Side-chain changes in a minibinder against an Amphimedon queenslandica CARD domain-containing protein

The target was a CARD domain-containing protein from Amphimedon queenslandica.

Target sequence: MAKSASDLFRSISAKLKDSISSDLVVVSTSLYARSLITTQLHEEMLEGLDSNSNKAAKLVTVLQENLHAHTNPETYLQKVCSALKEKGQKQIVDIVNELEHTLSISVVQAIKSSSISIDEPEDTLSAADGTQGIQN

Starting binder sequence: SAEEERWDELYAEQFLRVLHELTEEEQELLFEFVGSERGARIAARNMRRARREERPALFGHLLRRALRAYAAAR

Structure prediction before any mutation:
């Protein structure tokens, strides 16, 4: 992959922290239901005494650490995205959509770069035309 | 180039549509497939077979077909 899943997550992590701080119960429960965080962390989000801001920061940090340690980080990241969008507020969904888009570009680039034999652009008849030949 | 970026966006859009249509189990397989060198070669081979005027419009279909081939070969 051209960019790691960890790097992609880090790029939006501050916005995510801010957006989930008002929705910690829902967010942490969705993550727990998918086995993406431990029981202890889930209970801390529900019943802990920290401020919502500190809880949100801790949750994002744990997700970052889990992602970094995961043997298939892209799968973990996609599960996190699914959990966040399941019942997420619009702000959270928008951040996750941005992340998924960036991930999709990285995947496409990886597929293209792995083709040694001849992964050519669609049609190279004329760059001056400025059209794709199939769609505008 | 700007043209290559626009093509990447079109392919990325098709990738996301496939991703969102899959079950969680199938999504795990997809990312395993994409992350492997063998899987990436299968995907590239399938894209090349339809590269004339059909590749961008059929990227989602080609990706699903490549994924099925990868799963069968596991």

All structures and effects on binding described here were computed, and none was tested by experiment.

The first variant of the starting design had phenylalanine in place of Leu16 in helix 1 and arginine in place of Glu28 in helix 2. Leu16 had rested on target Glu100 and Ser104, while Glu28 touched target Thr75 and formed a salt bridge with Lys79. If these changes were made, binding would probably be severely compromised. No reliable bound arrangement emerged. Arginine may have repelled target Lys79, or the ring may have fitted poorly.

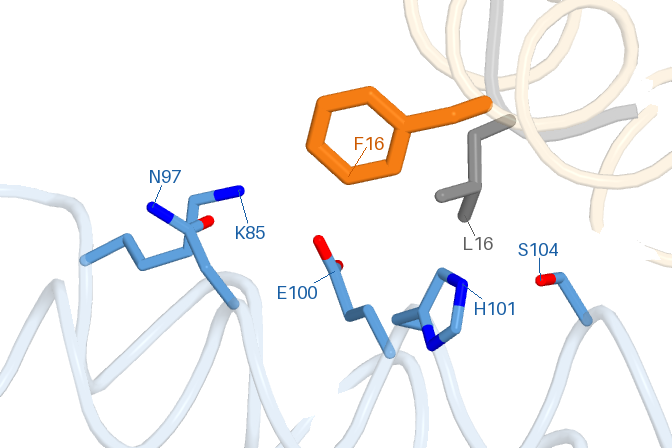
Phenylalanine in place of Leu16, overlaid on the earlier pose near target Glu100 and Ser104, with the old side chain gray, the new orange and target residues blue. The close-ups each come from a single predicted structure, whose polar contacts are dashed; the text counts only contacts that most of the models share.

The starting design, still the current lead, next received histidine in place of Trp7 and glutamine in place of Glu9, both in helix 1. Trp7 had no lasting partner, while Glu9 hydrogen-bonded to target His101. The changes left the predicted hold looser. Neither new residue engaged the target, suggesting that His101 preferred a carboxylate to a neutral amide.

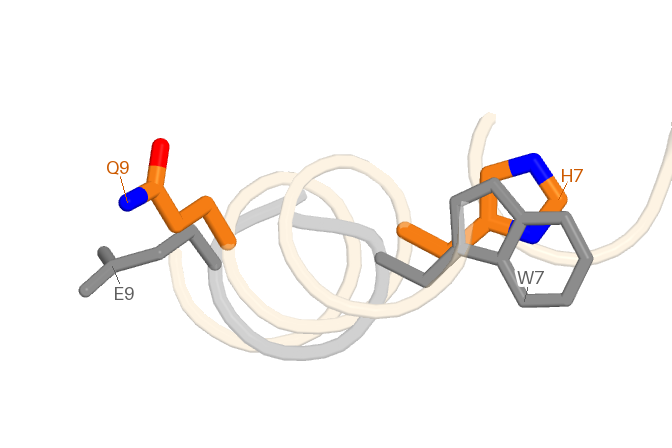
Glutamine in place of Glu9 and histidine in place of Trp7, with no target residue close enough to draw.

Asparagine in place of Phe31 came with aspartate in place of Glu54. Phe31, in helix 2, had lain against target Glu74, Thr75, Gln78 and Leu103, whereas loop residue Glu54 made no regular contact. The prediction was strongly unfavorable. The binder could not be placed with confidence, plausibly because a small polar amide could not cover the surface that the ring had buried.

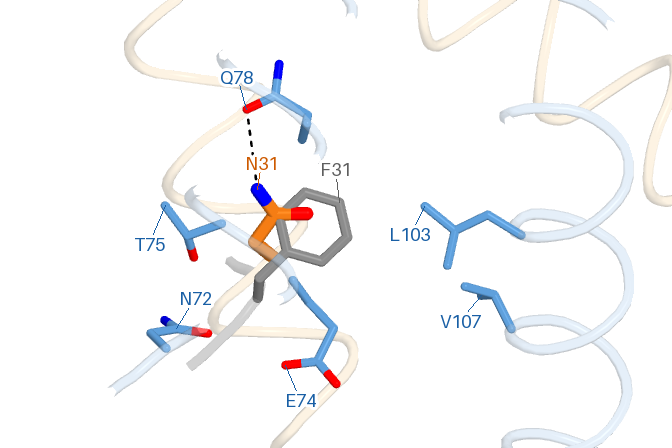
Asparagine in place of Phe31, near target Glu74, Thr75, Gln78 and Leu103.

Aspartate in place of Glu28 and leucine in place of Phe31 altered the binder's partners for target Lys79 and Leu103, respectively. With both changes, binding would probably be compromised. The binder shifted. Asp28 kept the salt bridge but lost target Thr75, and Leu31 kept the ring's contacts except Leu103. Both side chains retained their general character but apparently lacked reach.

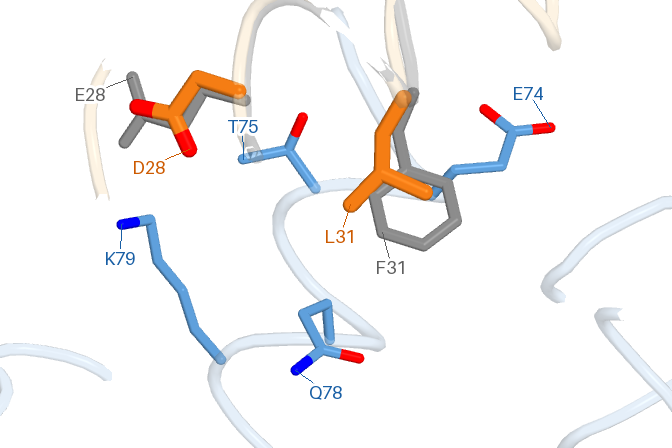
Leucine in place of Phe31 and aspartate in place of Glu28, with target Glu74, Thr75, Gln78 and Lys79.

Another variant had tyrosine in place of the unengaged Trp7 and valine in place of Met47, a helix 3 residue that grazed target Ile111. This left the modeled hold about as it was, and neither change was kept. Tyr7 found no partner and Val47 brushed target Ile118. The binder moved, gaining contact with target His101 and Arg34 while losing some at Ser115 and Ile118, perhaps an even trade.

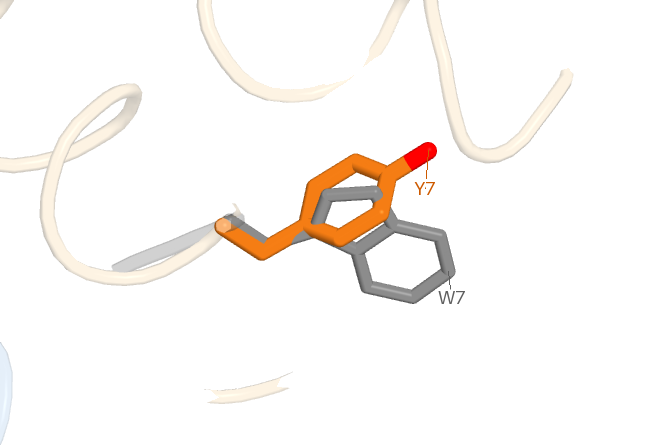
Tyrosine in place of Trp7, with no target residue in drawing range.

Tyrosine was then put in place of both Leu19, which leaned from helix 1 onto target Gln78, and Glu28, the partner of target Thr75 and Lys79. The computed effect was highly unfavorable. No dependable complex formed in the model. Crowding near Gln78, loss of the acid facing Lys79, or both could have been responsible.

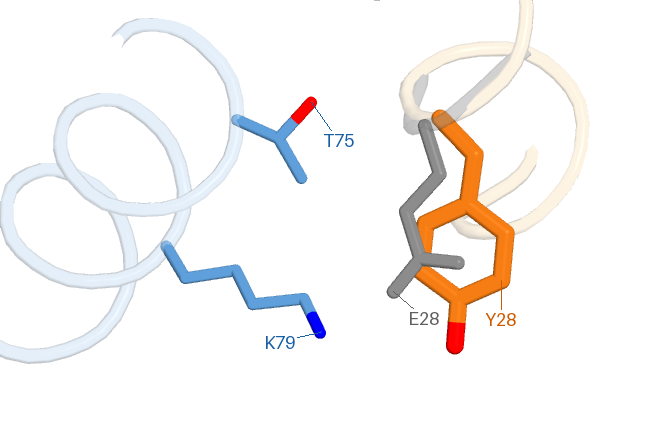
Tyrosine in place of Glu28, overlaid on the earlier pose beside target Thr75 and Lys79.

Threonine in place of Asp8 in helix 1 accompanied histidine in place of Pro56 in helix 4. Asp8 had hydrogen-bonded to target Gln109 and paired with Lys112, while Pro56 had no stable contact. Binding would probably be largely untouched, so the current lead stood. Thr8 met target Ile105 and Val108 and hydrogen-bonded to Lys112, and His56 stayed free. As the binder shifted, its Glu4 formed a salt bridge with that lysine, possibly compensating for the missing acid.

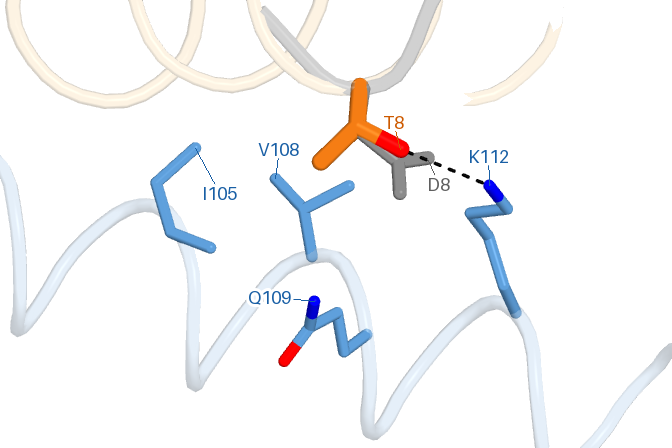
Threonine in place of Asp8, among target Ile105, Val108, Gln109 and Lys112.

Histidine in place of Glu3 in helix 1 and aspartate in place of Pro56 changed two residues without persistent target contacts. They left the predicted hold looser. Neither acquired a partner, although binder Trp7 now reached target Val108, Lys112 and Ile118, and binder Arg48 left Ile118. These contacts did not explain the decline.

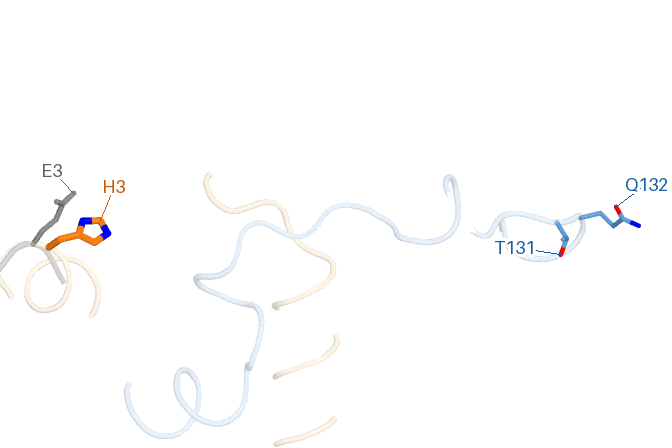
Histidine in place of Glu3, with target Thr131 and Gln132.

Lysine in place of Arg48, which lay against target Ile118 from helix 3, was combined with aspartate in place of the unengaged Glu54. Essentially no effect was predicted, and neither was adopted. Lys48 only skimmed target Glu122, and Asp54 remained free. Tolerance of Asp54 here pointed to Asn31 as the likelier problem in their earlier pairing.

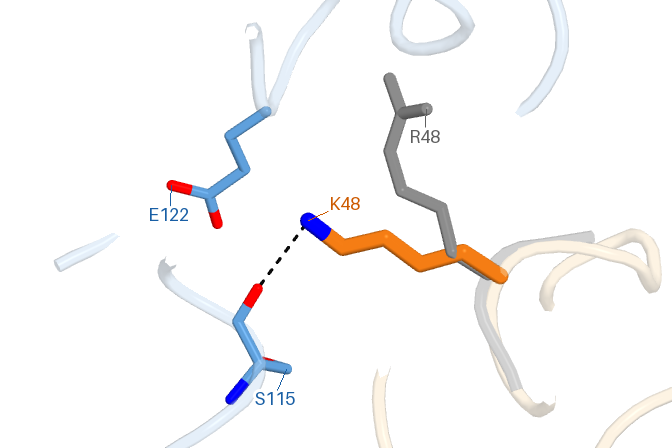
Lysine in place of Arg48, near target Ser115 and Glu122.

Next came arginine in place of Glu25 in helix 2 and leucine in place of Ala44 in helix 3. Glu25 had no regular partner, and Ala44 touched target Ser115. With these changes, binding would probably be improved, and this variant became the current lead. The binder settled differently and its Arg48 left target Ile118, yet neither new residue made a lasting contact. The interface offered no clear reason for the gain.

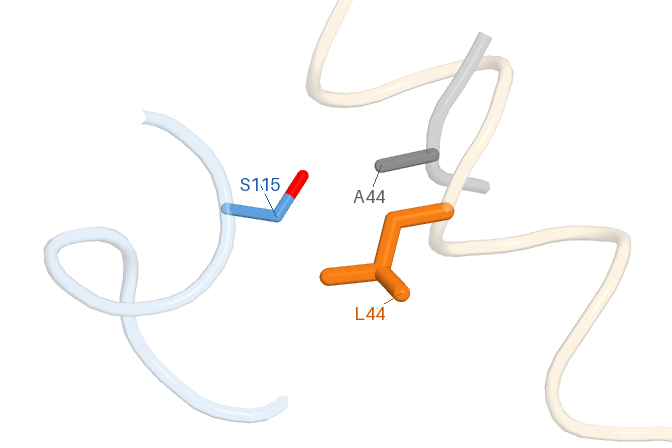
Leucine in place of Ala44, beside target Ser115.

On that background, alanine was tried in place of His20 in helix 1 and serine in place of Gln27 in helix 2. His20 had hydrogen-bonded to target Glu100, and Gln27 touched target Gln78. The pair left the expected hold looser. Ser27 still met Gln78, but Ala20 had no partner, making the lost hydrogen bond the more plausible cause.

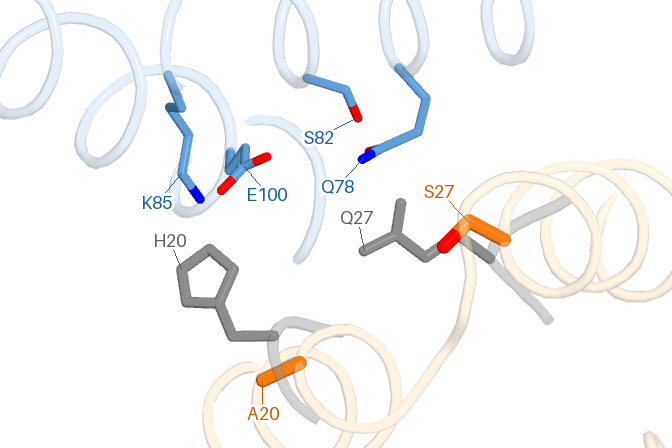
Serine in place of Gln27 and alanine in place of His20, with target Gln78, Ser82, Lys85 and Glu100.

Glutamate in place of Asp8 was paired with arginine in place of Glu9. In the current lead, Asp8 engaged target Gln109 and Lys112, and Glu9 engaged target His101 and Ile105. The prediction was unfavorable. Glu8 kept Gln109 but lost the salt bridge, and Arg9 disengaged. The longer acid may have misplaced its charge, and losing the His101 hydrogen bond again coincided with a decline.

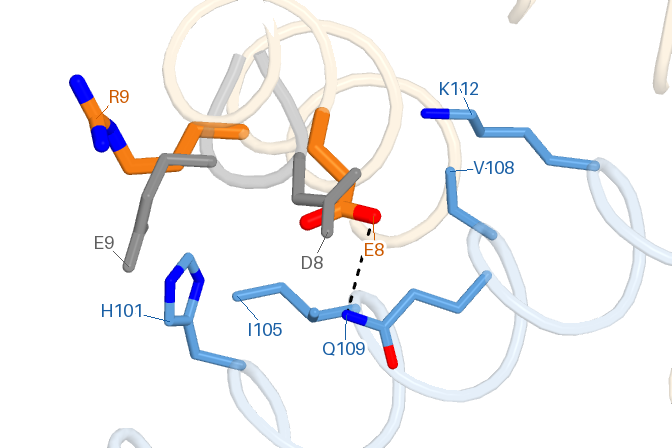
Glutamate in place of Asp8 and arginine in place of Glu9, near target His101, Ile105, Gln109 and Lys112.

Arginine in place of Asp8, the partner of target Gln109 and Lys112, came with serine in place of the unengaged Leu44. If both were introduced, binding would probably be badly compromised. Arg8 touched only target Ile105, Ser44 met target Ser115, and the shifted binder lost packing between its Glu28 and target Lys79. Repulsion between Arg8 and target Lys112 was a reasonable explanation, though removing Leu44 may have contributed.

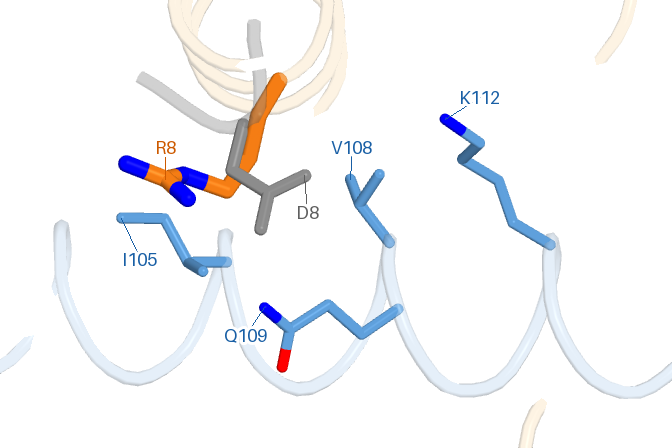
Arginine in place of Asp8, with target Ile105, Val108, Gln109 and Lys112.

Methionine in place of Ala12 and asparagine in place of Phe15 changed the middle of helix 1. Ala12 had sat against target Ser104 and Ile105, and Phe15 against target Ser104 and Val107. The changes left the modeled hold far looser. The binder's position became uncertain, perhaps because methionine needed more room than alanine or because asparagine removed a hydrophobic contact.

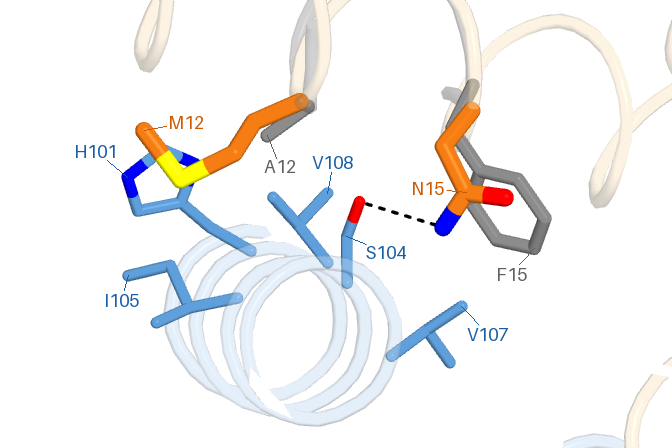
Methionine in place of Ala12 and asparagine in place of Phe15, near target Ser104, Ile105 and Val107.

Alanine in place of Glu24, which formed a salt bridge from helix 2 to target Arg34, accompanied valine in place of the unengaged Leu44. The computed effect was unfavorable. The binder moved, Ala24 lost contact and Val44 reached target Ile118. That hydrophobic contact apparently did not make up for the missing salt bridge and leucine.

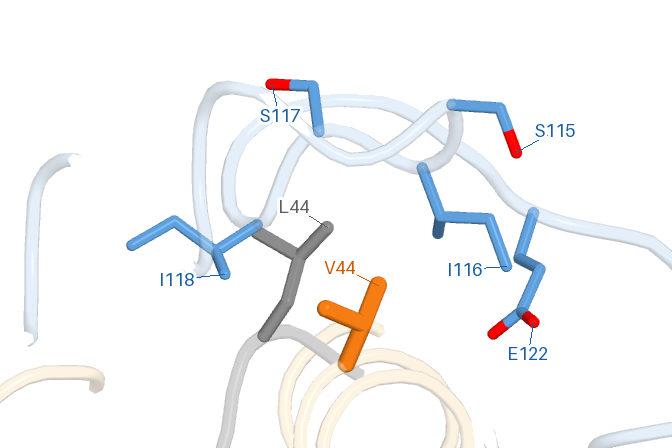
Valine in place of Leu44, near target Ser115 and Ile118.

Glutamine in place of Glu28 and asparagine in place of Arg48 neutralized two charges. In the current lead, Glu28 touched target Thr75 and paired with Lys79, while Arg48 paired with target Glu120. Binding would probably be greatly compromised. Gln28 kept only Thr75, and Asn48 scarcely reached Glu120. Losing both salt bridges likely mattered, but their shares could not be separated.

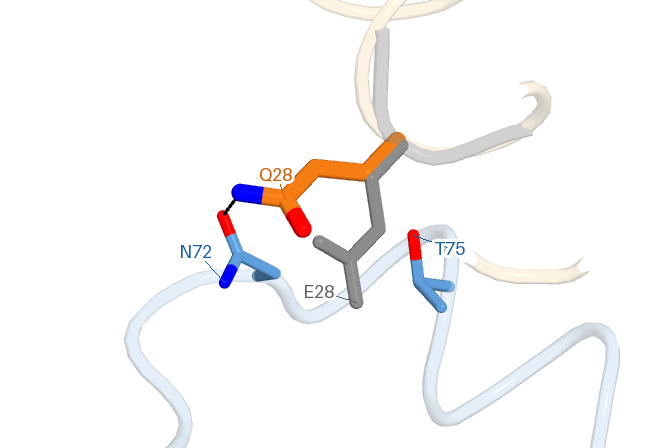
Glutamine in place of Glu28, with target Asn72 and Thr75.

Serine in place of Ala43 in helix 3 and aspartate in place of loop residue Arg55 involved positions with no sustained target contact in the current lead. They left the predicted hold tighter, and this variant became the current lead. Ser43 met target Ile111, while Asp55 stayed free. The binder shifted, bringing its Asp8 onto target Val108 and its Met47 onto Val108 and Ile111, as its Phe59 left Ile111. Closer seating on this hydrophobic patch may have helped, though neither change could be credited alone.

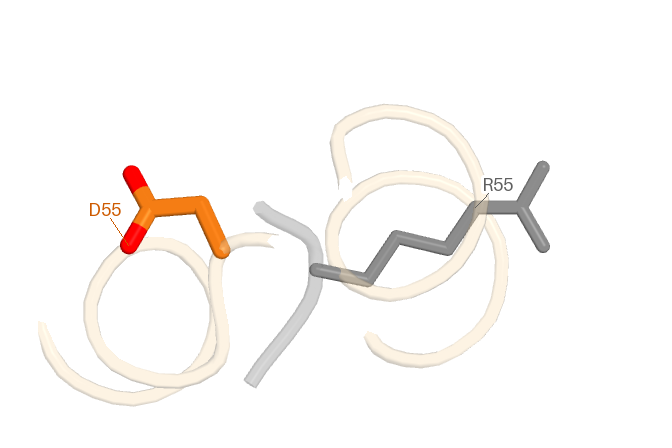
Aspartate in place of Arg55, with no target residue near enough to show.

Isoleucine in place of Tyr11 and glutamine in place of Ala12 followed in helix 1. Tyr11 had rested on target Val108, and Ala12 on target Ser104 and Ile105. The prediction was strongly unfavorable. Both replacements kept those contacts and Gln12 added Val108, but in the shifted complex binder Asp8 and Met47 left Val108, and binder Val34 left target Ile111. As with methionine, extra bulk at position 12 may have disturbed a close fit.

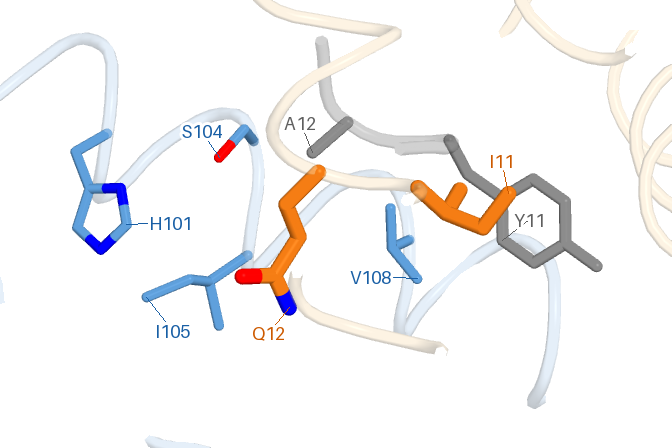
Glutamine in place of Ala12 and isoleucine in place of Tyr11, with target His101, Ser104, Ile105 and Val108.

Tryptophan in place of Tyr11 and isoleucine in place of Leu16 changed residues that touched target Val108 and Glu100, respectively. Binding would probably be about the same, and the current lead was retained. Trp11 stayed on Val108, Ile16 moved to target His101 and Ser104, and binder Phe31 gained target Val107. Both positions seemed to accept chemically similar side chains.

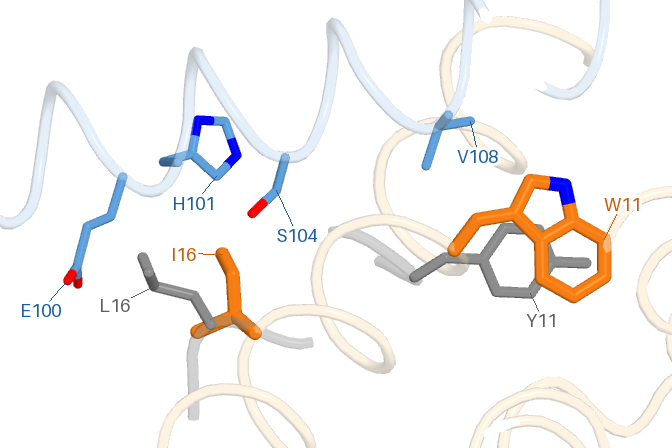
Isoleucine in place of Leu16 and tryptophan in place of Tyr11, with target Glu100, His101, Ser104 and Val108.

The best design overall carried arginine in place of Glu25, serine in place of Ala43, leucine in place of Ala44 and aspartate in place of Arg55. It was predicted to bind far better than the starting design, with a confidently modeled interface.

Final binder sequence: SAEEERWDELYAEQFLRVLHELTEREQELLFEFVGSERGARISLRNMRRARREEDPALFGHLLRRALRAYAAAR

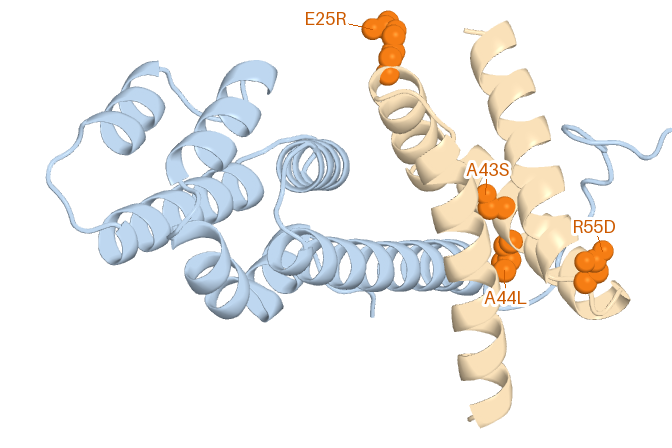
The whole final complex, with the target pale blue, the binder pale orange and side chains that differ from the start as orange spheres.

The predictions favored a binder with a small side chain at position 12 against target Ser104 and Ile105, phenylalanine at 15 and 31 reaching target Val107 and Leu103, and leucine at 19 beside target Gln78. Around that core they favored matched polar partners: binder Asp8 with target Gln109 and Lys112, Glu9 with target His101, His20 with target Glu100, Glu24 with target Arg34 and Glu28 with target Lys79. Because changes came in pairs, these individual preferences remained inferences.

The predicted gains came from variants that preserved these residues and altered peripheral ones, ending with binder Ser43, Leu44 and Met47 along target Val108, Ile111, Lys112 and Ser115. Similar side chains at binder positions 11 and 16 were tolerated, as was threonine at 8. The predictions argued against bulk at 12, smaller side chains at 15 or 31, positive charge at 8 or 9, and shortening or removing the acid at 28.